The surface this binder covers lies between two stretches of the target, a DUF4402 domain-containing protein from Bacteroidota. The first strand of the 63-residue minibinder runs between them, making backbone hydrogen bonds to both. All structures and outcomes here are computed, and none has been tested by experiment.

Target sequence: MVSTYQNLNFGTFCYGSGSGTTVTIDPFGARSSTGDIILIGSSFSAALYDVEAIPGTIVNIVNGPDAILTGSNGGTMTLHIGNSNPQSPFVTTGAHTAVNIGGTLQVGSSVANPSGIYGGTFSVTFIQE

Starting binder: MSVVEQDVNAEFLKFDDISPEYRLARMSEGDYVLLKFDENGKLLSIEIIDEEEAEEVVEEVAQ

Modelled complex:
């Protein structure tokens, strides 16, 4: 049984003046950026899951395809689903295991994307054996 | 095997250049972000301010 507890949230950011346009949340919850992205505020998070399994279960994680975030005022950004913590595969030691998954957001061109809230969904497969 | 769907979110702000030193953007929650730059274009600070404070900054730089 896998339940979701926390969205993958890249928080608030803007362009400075250049190119190179990604924001990354690592599986430990740290946020960073490439290029000329200015990161704003402290509201961001990795995705959080609860994996319920009999202790000693081997769990493997398979990321789904890149996901598209659609802007509230138009525009799109692309999510590349990242690594997990615990790293896949792992062996459960209790009935409940917290798993964080990060990702990299390709923000795209400042010309193409208006201000707004960008949202979407992505899929991750948990294989228990 | 479990296929799990999860939400992903981001907020992207485009700033208005209200002067060579100041850029301002409204956040979706109603507050504003104010960026301040030096004469060489180096970012000095990032502040989250309310609407009243944002109006004061706009009035100040318009003079």
């Amino acid at each position: 049984m896998v339940s979701t507890y926390q969205n993958l949230n890249f928080g608030t950011f803007c362009y400075g003046s250049g190119s190179g346009t990604t924001v990354t949340i690592d599986p430990f919850g740290a946020r960073s950026s490439t290029g000329d992205i200015i990161l704003i505020g402290s509201s961001f998070s990795a995705a959080l899951y609860d994996v319920e399994a009999i202790p000693g279960t081997i769990v493997n994680i398979v990321n789904g395809p890149d996901a598209i975030l659609t802007g509230s005022n138009g525009g799109t950004m692309t999510l590349h689903i990242g690594n997990s913590n615990p790293q896949s595969p792992f062996v459960t030691t209790g009935a409940h295991t917290a798993v964080n998954i990060g990702g990299t957001l390709q923000v795209g061109s400042s010309v193409a994307n208006p201000s707004g809230i960008y949202g979407g969904t992505f899929s991750v497969t948990f294989i228990q054996e | 095997m479990s296929v799990v769907e999860q939400d992903v979110n981001a907020e992207f702000l485009k700033f208005d250049d209200i002067s060579p030193e100041y850029r301002l953007a409204r956040m979706s929650e109603g507050d504003y972000v104010l960026l301040k730059f030096d004469e060489n274009g180096k970012l000095l600070s990032i502040e989250i301010i309310d609407e009243e404070e944002a109006e004061e900054v706009v009035e100040e730089v318009a003079q």

Replacements always refer to the binder, and each variant is built on the best design so far and compared with it.

The first variant is F12G+S28A. Binder F12 lies among target F13, C14, Y15, M77, N113, P114 and Y118, while binder S28 touches target I117. The pair improves predicted binding and is carried forward. Both sets of side-chain contacts disappear, but the glycine keeps the backbone hydrogen bond to target G116, and binder F15 gains one to target Y15. Removing the ring may let the strand settle closer, although the two replacements share the credit.

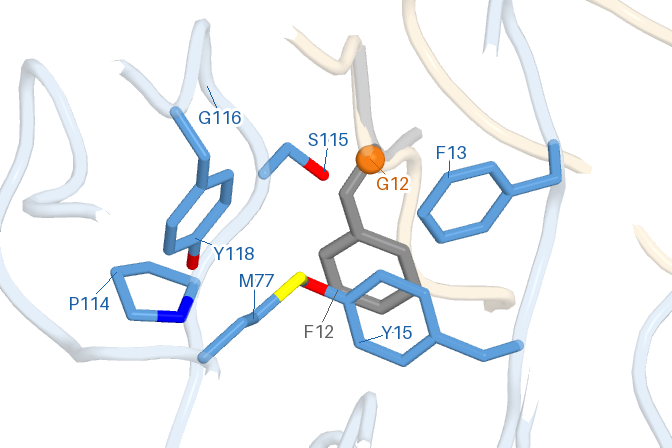
F12G near target F13, Y15, P114 and Y118, with the old side chain in gray, the new one in orange and the target's residues in blue. In every panel, a dashed line is a polar contact in that particular model; some don't hold up in repeat predictions, and the text doesn't count them.

Next comes V4I+D7Y+G12N. Binder V4 rests against target V2, Y49 and F126, binder D7 against target N7, and binder G12 offers only backbone. The modelled hold on the target is much weaker. Isoleucine keeps valine's partners, tyrosine adds target T121, and asparagine hydrogen-bonds to the backbone of target N113 and P114. However, binder L13 loses its contact with target C14 and its backbone bond to target Y15, so refilling position 12 may push the adjoining strand away.

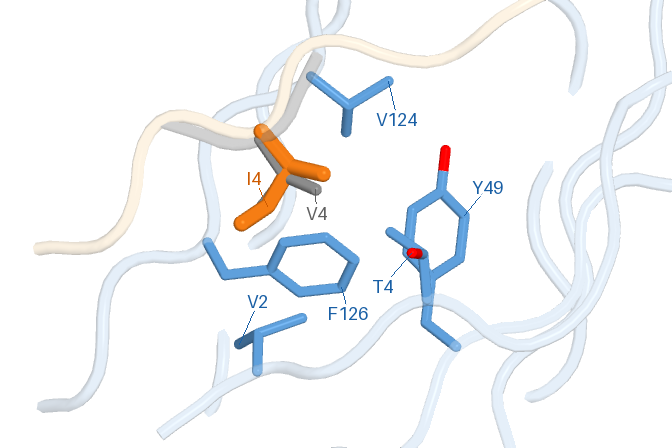
V4I beside target V2, Y49 and F126.

In E5K+L43F+I46L, the outgoing glutamate hydrogen-bonds to target T121, while the leucine and isoleucine touch target I38 and I40 respectively. Predicted recognition is about equal to that of the best design so far, which stays in place. Lysine gives up the hydrogen bond and only grazes the target, and the two new hydrophobic residues keep their predecessors' partners. The bond to T121 therefore seems dispensable.

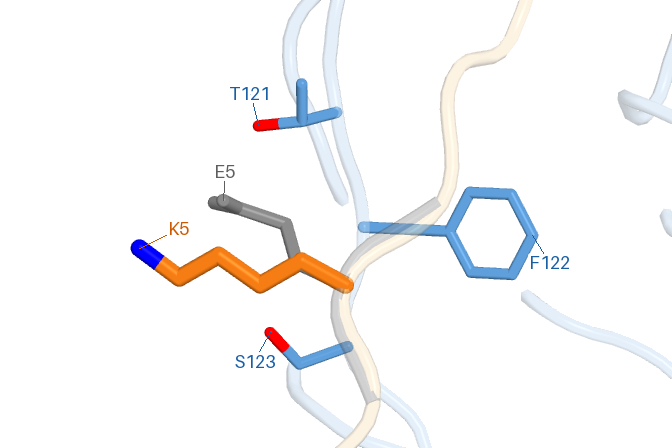
E5K next to target T121, F122 and S123.

Q6R replaces a glutamine that lies against target T4, N7, Y49 and F122 and hydrogen-bonds to the backbone of the target's own Q6. The target is expected to be bound about as well as before, and the change is not kept. Arginine preserves these contacts and adds hydrogen bonds to target T4 and N7. Such bonds may only repay the cost of taking polar groups out of water.

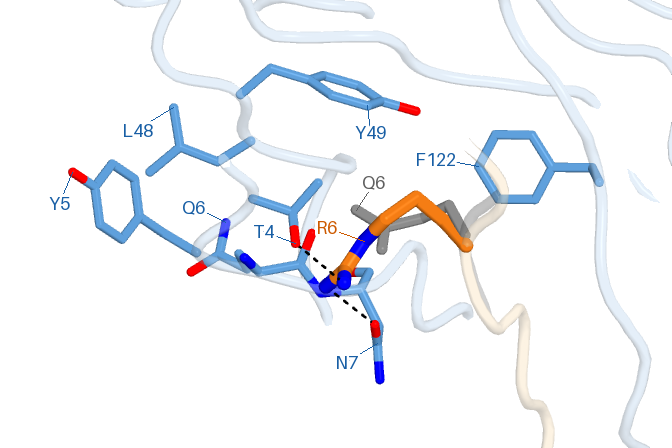
Q6R among target T4, Q6, N7, Y49 and F122.

E5R+V8F+L13K alters the glutamate at target T121, a valine enclosed by target L8, F10, L69, L79, G120 and F122, and a leucine against target T12 and C14. The modelled complex shows impaired binding. Arginine hardly reaches the target, phenylalanine exchanges target F10 for A67 and T121, and lysine loses target T12. Since losing the glutamate was tolerated earlier, suspicion falls on a crowded pocket at position 8 or poorer hydrophobic cover at 13.

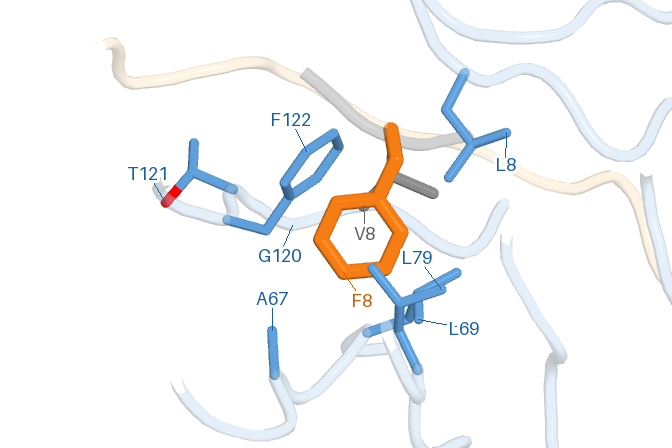
V8F among target L8, A67, L69, L79 and F122.

In E11T+G12W, the glutamate being replaced hydrogen-bonds to target T12 and touches I117, and the glycine bonds to the backbone of target G116. Predicted binding is worse. Threonine loses the T12 hydrogen bond and the I117 contact. Tryptophan reaches widely, including to target F13, Y15, M77 and Y118, yet binder L13 again parts from target C14 and Y15. Either replacement could be responsible, but filling position 12 once more coincides with looser pairing next door.

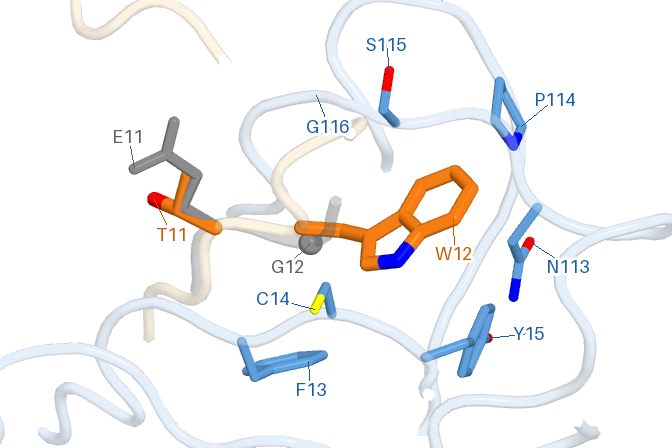
G12W, from E11T+G12W, near target F13, Y15, P114 and G116.

A10Y+L13T changes an alanine that touches target F13 and bonds to the backbone of Y118, together with the leucine over target T12 and C14. It greatly weakens predicted binding. The model cannot place this binder reliably, so there are no new contacts to interpret. A tyrosine may simply not fit where a methyl group sat, though the threonine could also contribute.

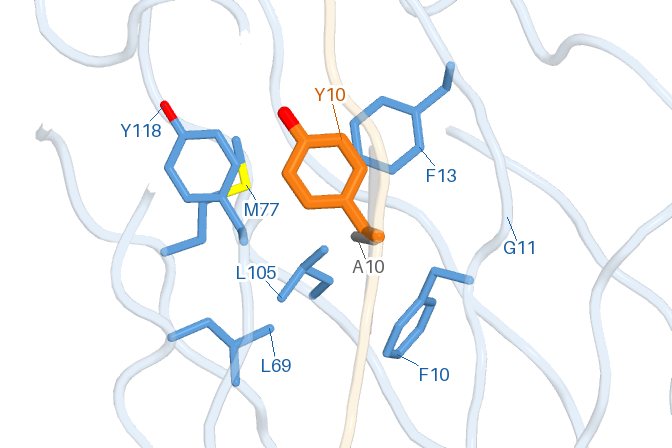
A10Y near target F10, F13, L69, M77 and Y118.

F15W concerns the loop just after the binder's first strand, where phenylalanine lies against target C14, Y15 and G16. The computed hold on the target is much stronger, and this becomes the best design so far. Tryptophan keeps those partners and the backbone bond to target Y15 while extending to target D36, and binder A28 now touches target I117. The gain belongs to this one replacement, probably because the broader ring covers more surface and secures the strand's end.

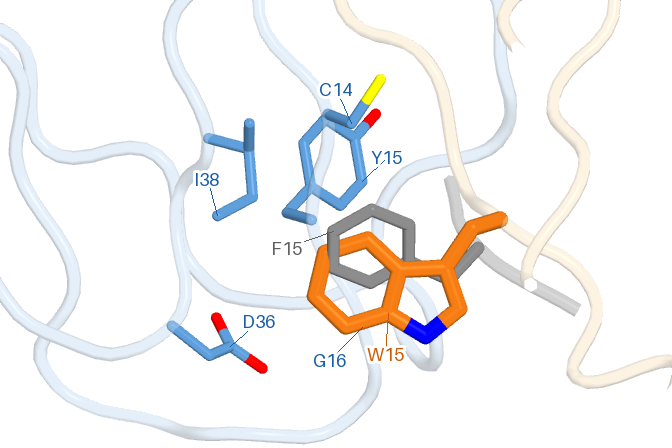
F15W beside target C14, Y15, G16, D36 and I38.

In M1S+V3T+D7R, the original methionine touches target T125, the valine only brushes target S123 to T125, and the aspartate lies against target N7. Predicted recognition is improved, and all three are carried forward. Serine touches target I127, threonine hydrogen-bonds to target T125, and arginine keeps the aspartate's contacts. The new hydrogen bond is a plausible contributor, as is the charge reversal, but neither is tested separately.

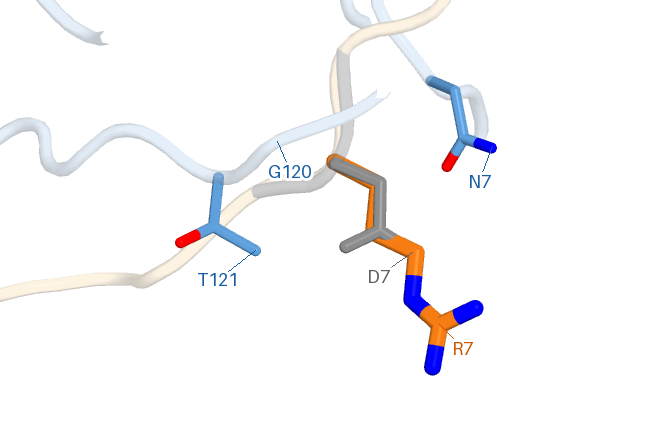
D7R near target N7, G120 and T121.

N9V replaces an asparagine that touches the target's own N9 and makes backbone hydrogen bonds with target L8 and F10. The target is predicted to be bound about equally well, so asparagine stays. Valine reproduces all these contacts, suggesting that this position works mainly through its backbone.

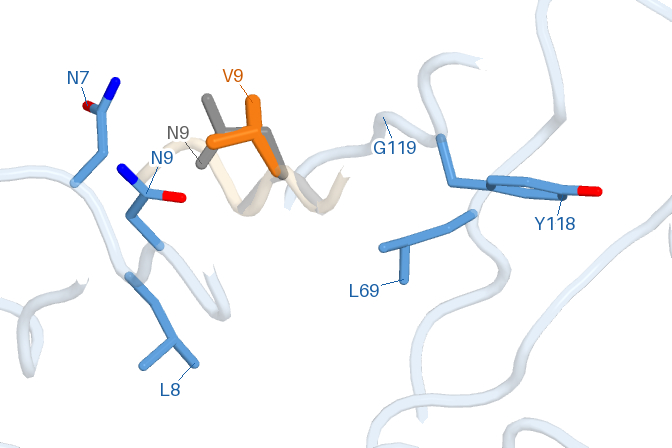
N9V alongside target N7, L8 and N9.

L13A+L43A shortens two leucines, the first against target T12 and C14 and the second against target I38. The complex shows impaired binding in the prediction. Binder A13 retains only its backbone bonds, binder A43 has no lasting contact, and binder L35 and I46 also let go of target I38 and I40. The likely cost is lost hydrophobic cover over this patch, with each leucine's share unknown.

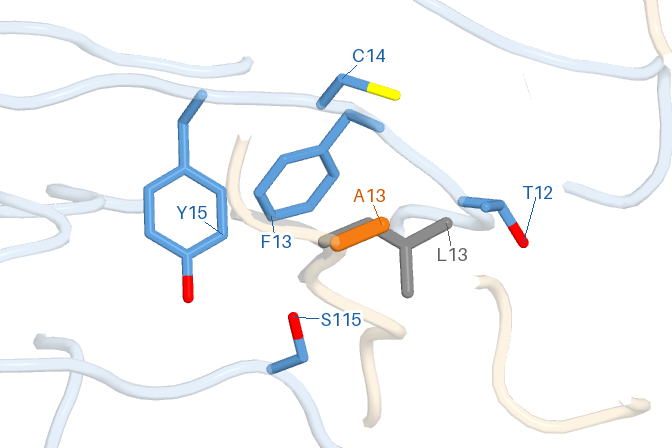
L13A next to target T12, F13, C14 and Y15.

G12N+W15T changes the glycine paired with target G116 and the tryptophan that, in the best design so far, spans target C14, Y15, G16, D36 and I38. Computed binding is far worse. Asparagine again bonds to the backbone of target N113 and P114, while threonine retains only target C14. Binder positions 13 and 15 both lose their backbone bonds to target Y15, which suggests that this end of the strand is peeling away.

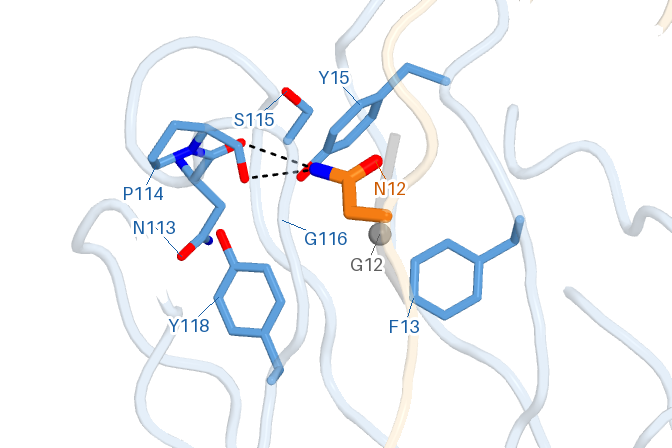
G12N among target F13, Y15, N113, P114 and Y118.

W15I changes only that tryptophan, with its reach from target C14 across to D36 and I38. It sharply weakens predicted binding. Isoleucine keeps target C14, Y15 and the backbone bond, but misses G16, D36 and I38. Hydrophobic character alone appears insufficient here, and the breadth of the ring is probably what counts.

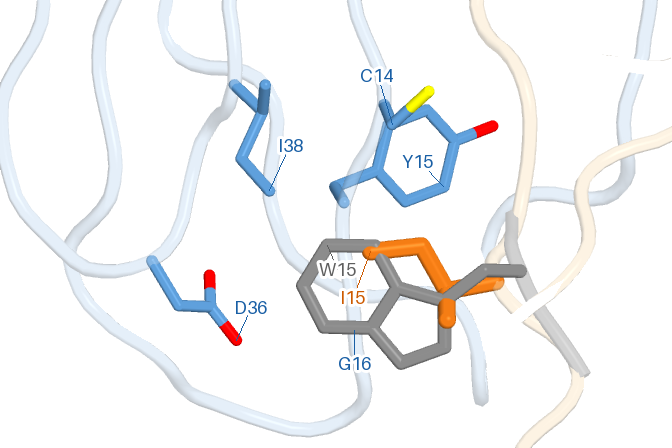
W15I near target C14, Y15, G16, D36 and I38.

R7E+L13M+L43I replaces the arginine against target N7, the leucine against target T12 and C14, and the leucine against target I38. The modelled hold on the target is much weaker. Glutamate keeps arginine's contacts, methionine adds target F13 and I40, and isoleucine loses steady contact with target I38. These shifts do not readily explain so large a drop. The negative charge at position 7 may matter, which would fit the earlier gain in the variant containing D7R.

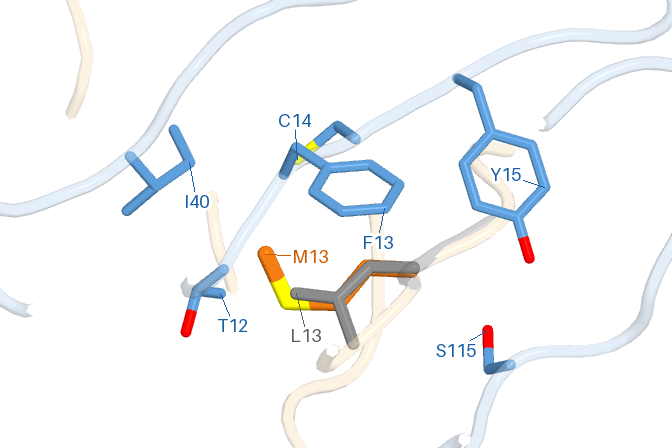
L13M among target T12, F13, C14 and I40.

In V4Y+G12L, the outgoing valine sits against target V2, Y49 and F126, and the glycine bonds to target G116. Predicted recognition is far poorer than in the best design so far. Tyrosine hydrogen-bonds to the backbone of target V2 but loses Y49. Leucine enters among target F13, Y15, M77, N113 and Y118, and binder L13 again loses target C14. Extra bulk at either position could be distorting the strand.

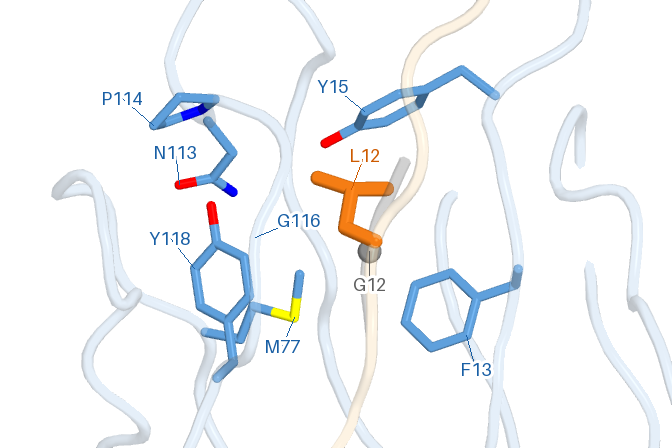
G12L among target F13, Y15, M77, N113 and Y118.

Q6Y+L13I+W15L replaces the glutamine against target T4, A47, Y49 and F122, the leucine over target T12 and C14, and the tryptophan reaching target D36 and I38. The target is expected to be bound far less well. Tyrosine shifts toward target Y5, L48 and V124, giving up T4, Y49 and the bond to the target's Q6 backbone. Isoleucine keeps leucine's contacts, while binder L15 misses target G16, D36 and I38. Given W15I, losing the tryptophan could be explanation enough.

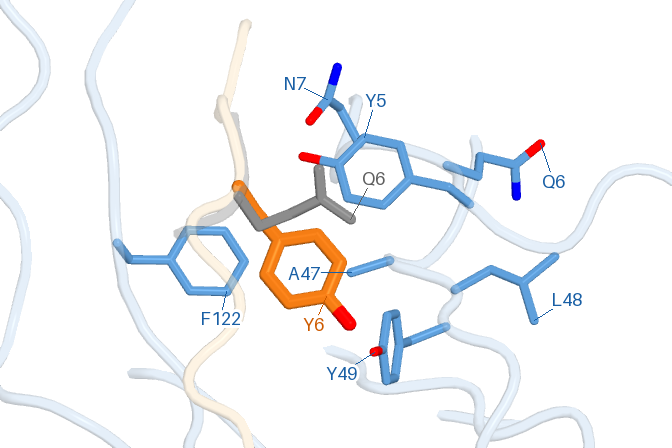
Q6Y near target Y5, A47, L48, Y49 and F122.

The best design overall carries M1S+V3T+D7R+F12G+F15W+S28A. Its interface is modelled with confidence, and its predicted binding is far better than that of the starting binder.

Final binder: SSTVEQRVNAEGLKWDDISPEYRLARMAEGDYVLLKFDENGKLLSIEIIDEEEAEEVVEEVAQ

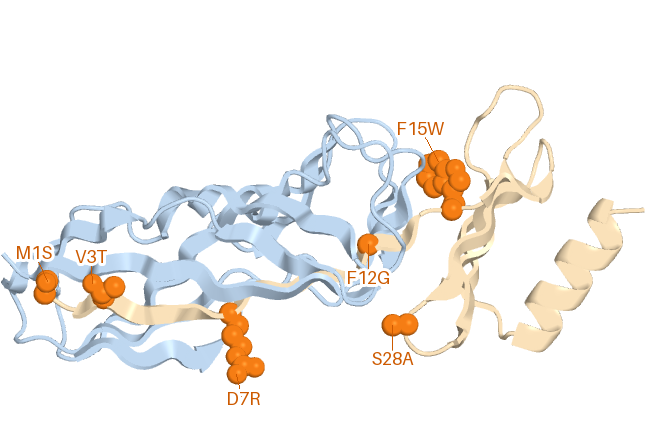
The whole final complex, with the target in pale blue, the binder in pale orange and the side chains that differ from the start as orange spheres.

For this target, the predictions favor a strand that keeps its backbone bonds on both sides, from binder position 2 through 15. The clearest side-chain preference is tryptophan at binder position 15, spanning target C14 to G16, D36 and I38. The other preferences rest on combined replacements: compact hydrophobic residues at binder positions 4, 8 and 10, glycine at 12, and leucines at 13 and 43 to cover target C14 and I38. Threonine at 3 and arginine at 7 belong to a favored combination, while position 6 accepts glutamine or arginine, and 5 and 9 appear tolerant.

The predictions argue against shrinking position 15 and, less directly, against aromatic rings at 4, 8 or 10, a side chain at 12, an acidic residue at 7, or stripping the cover from target I38. Extra contacts seem to help only when the strand stays seated.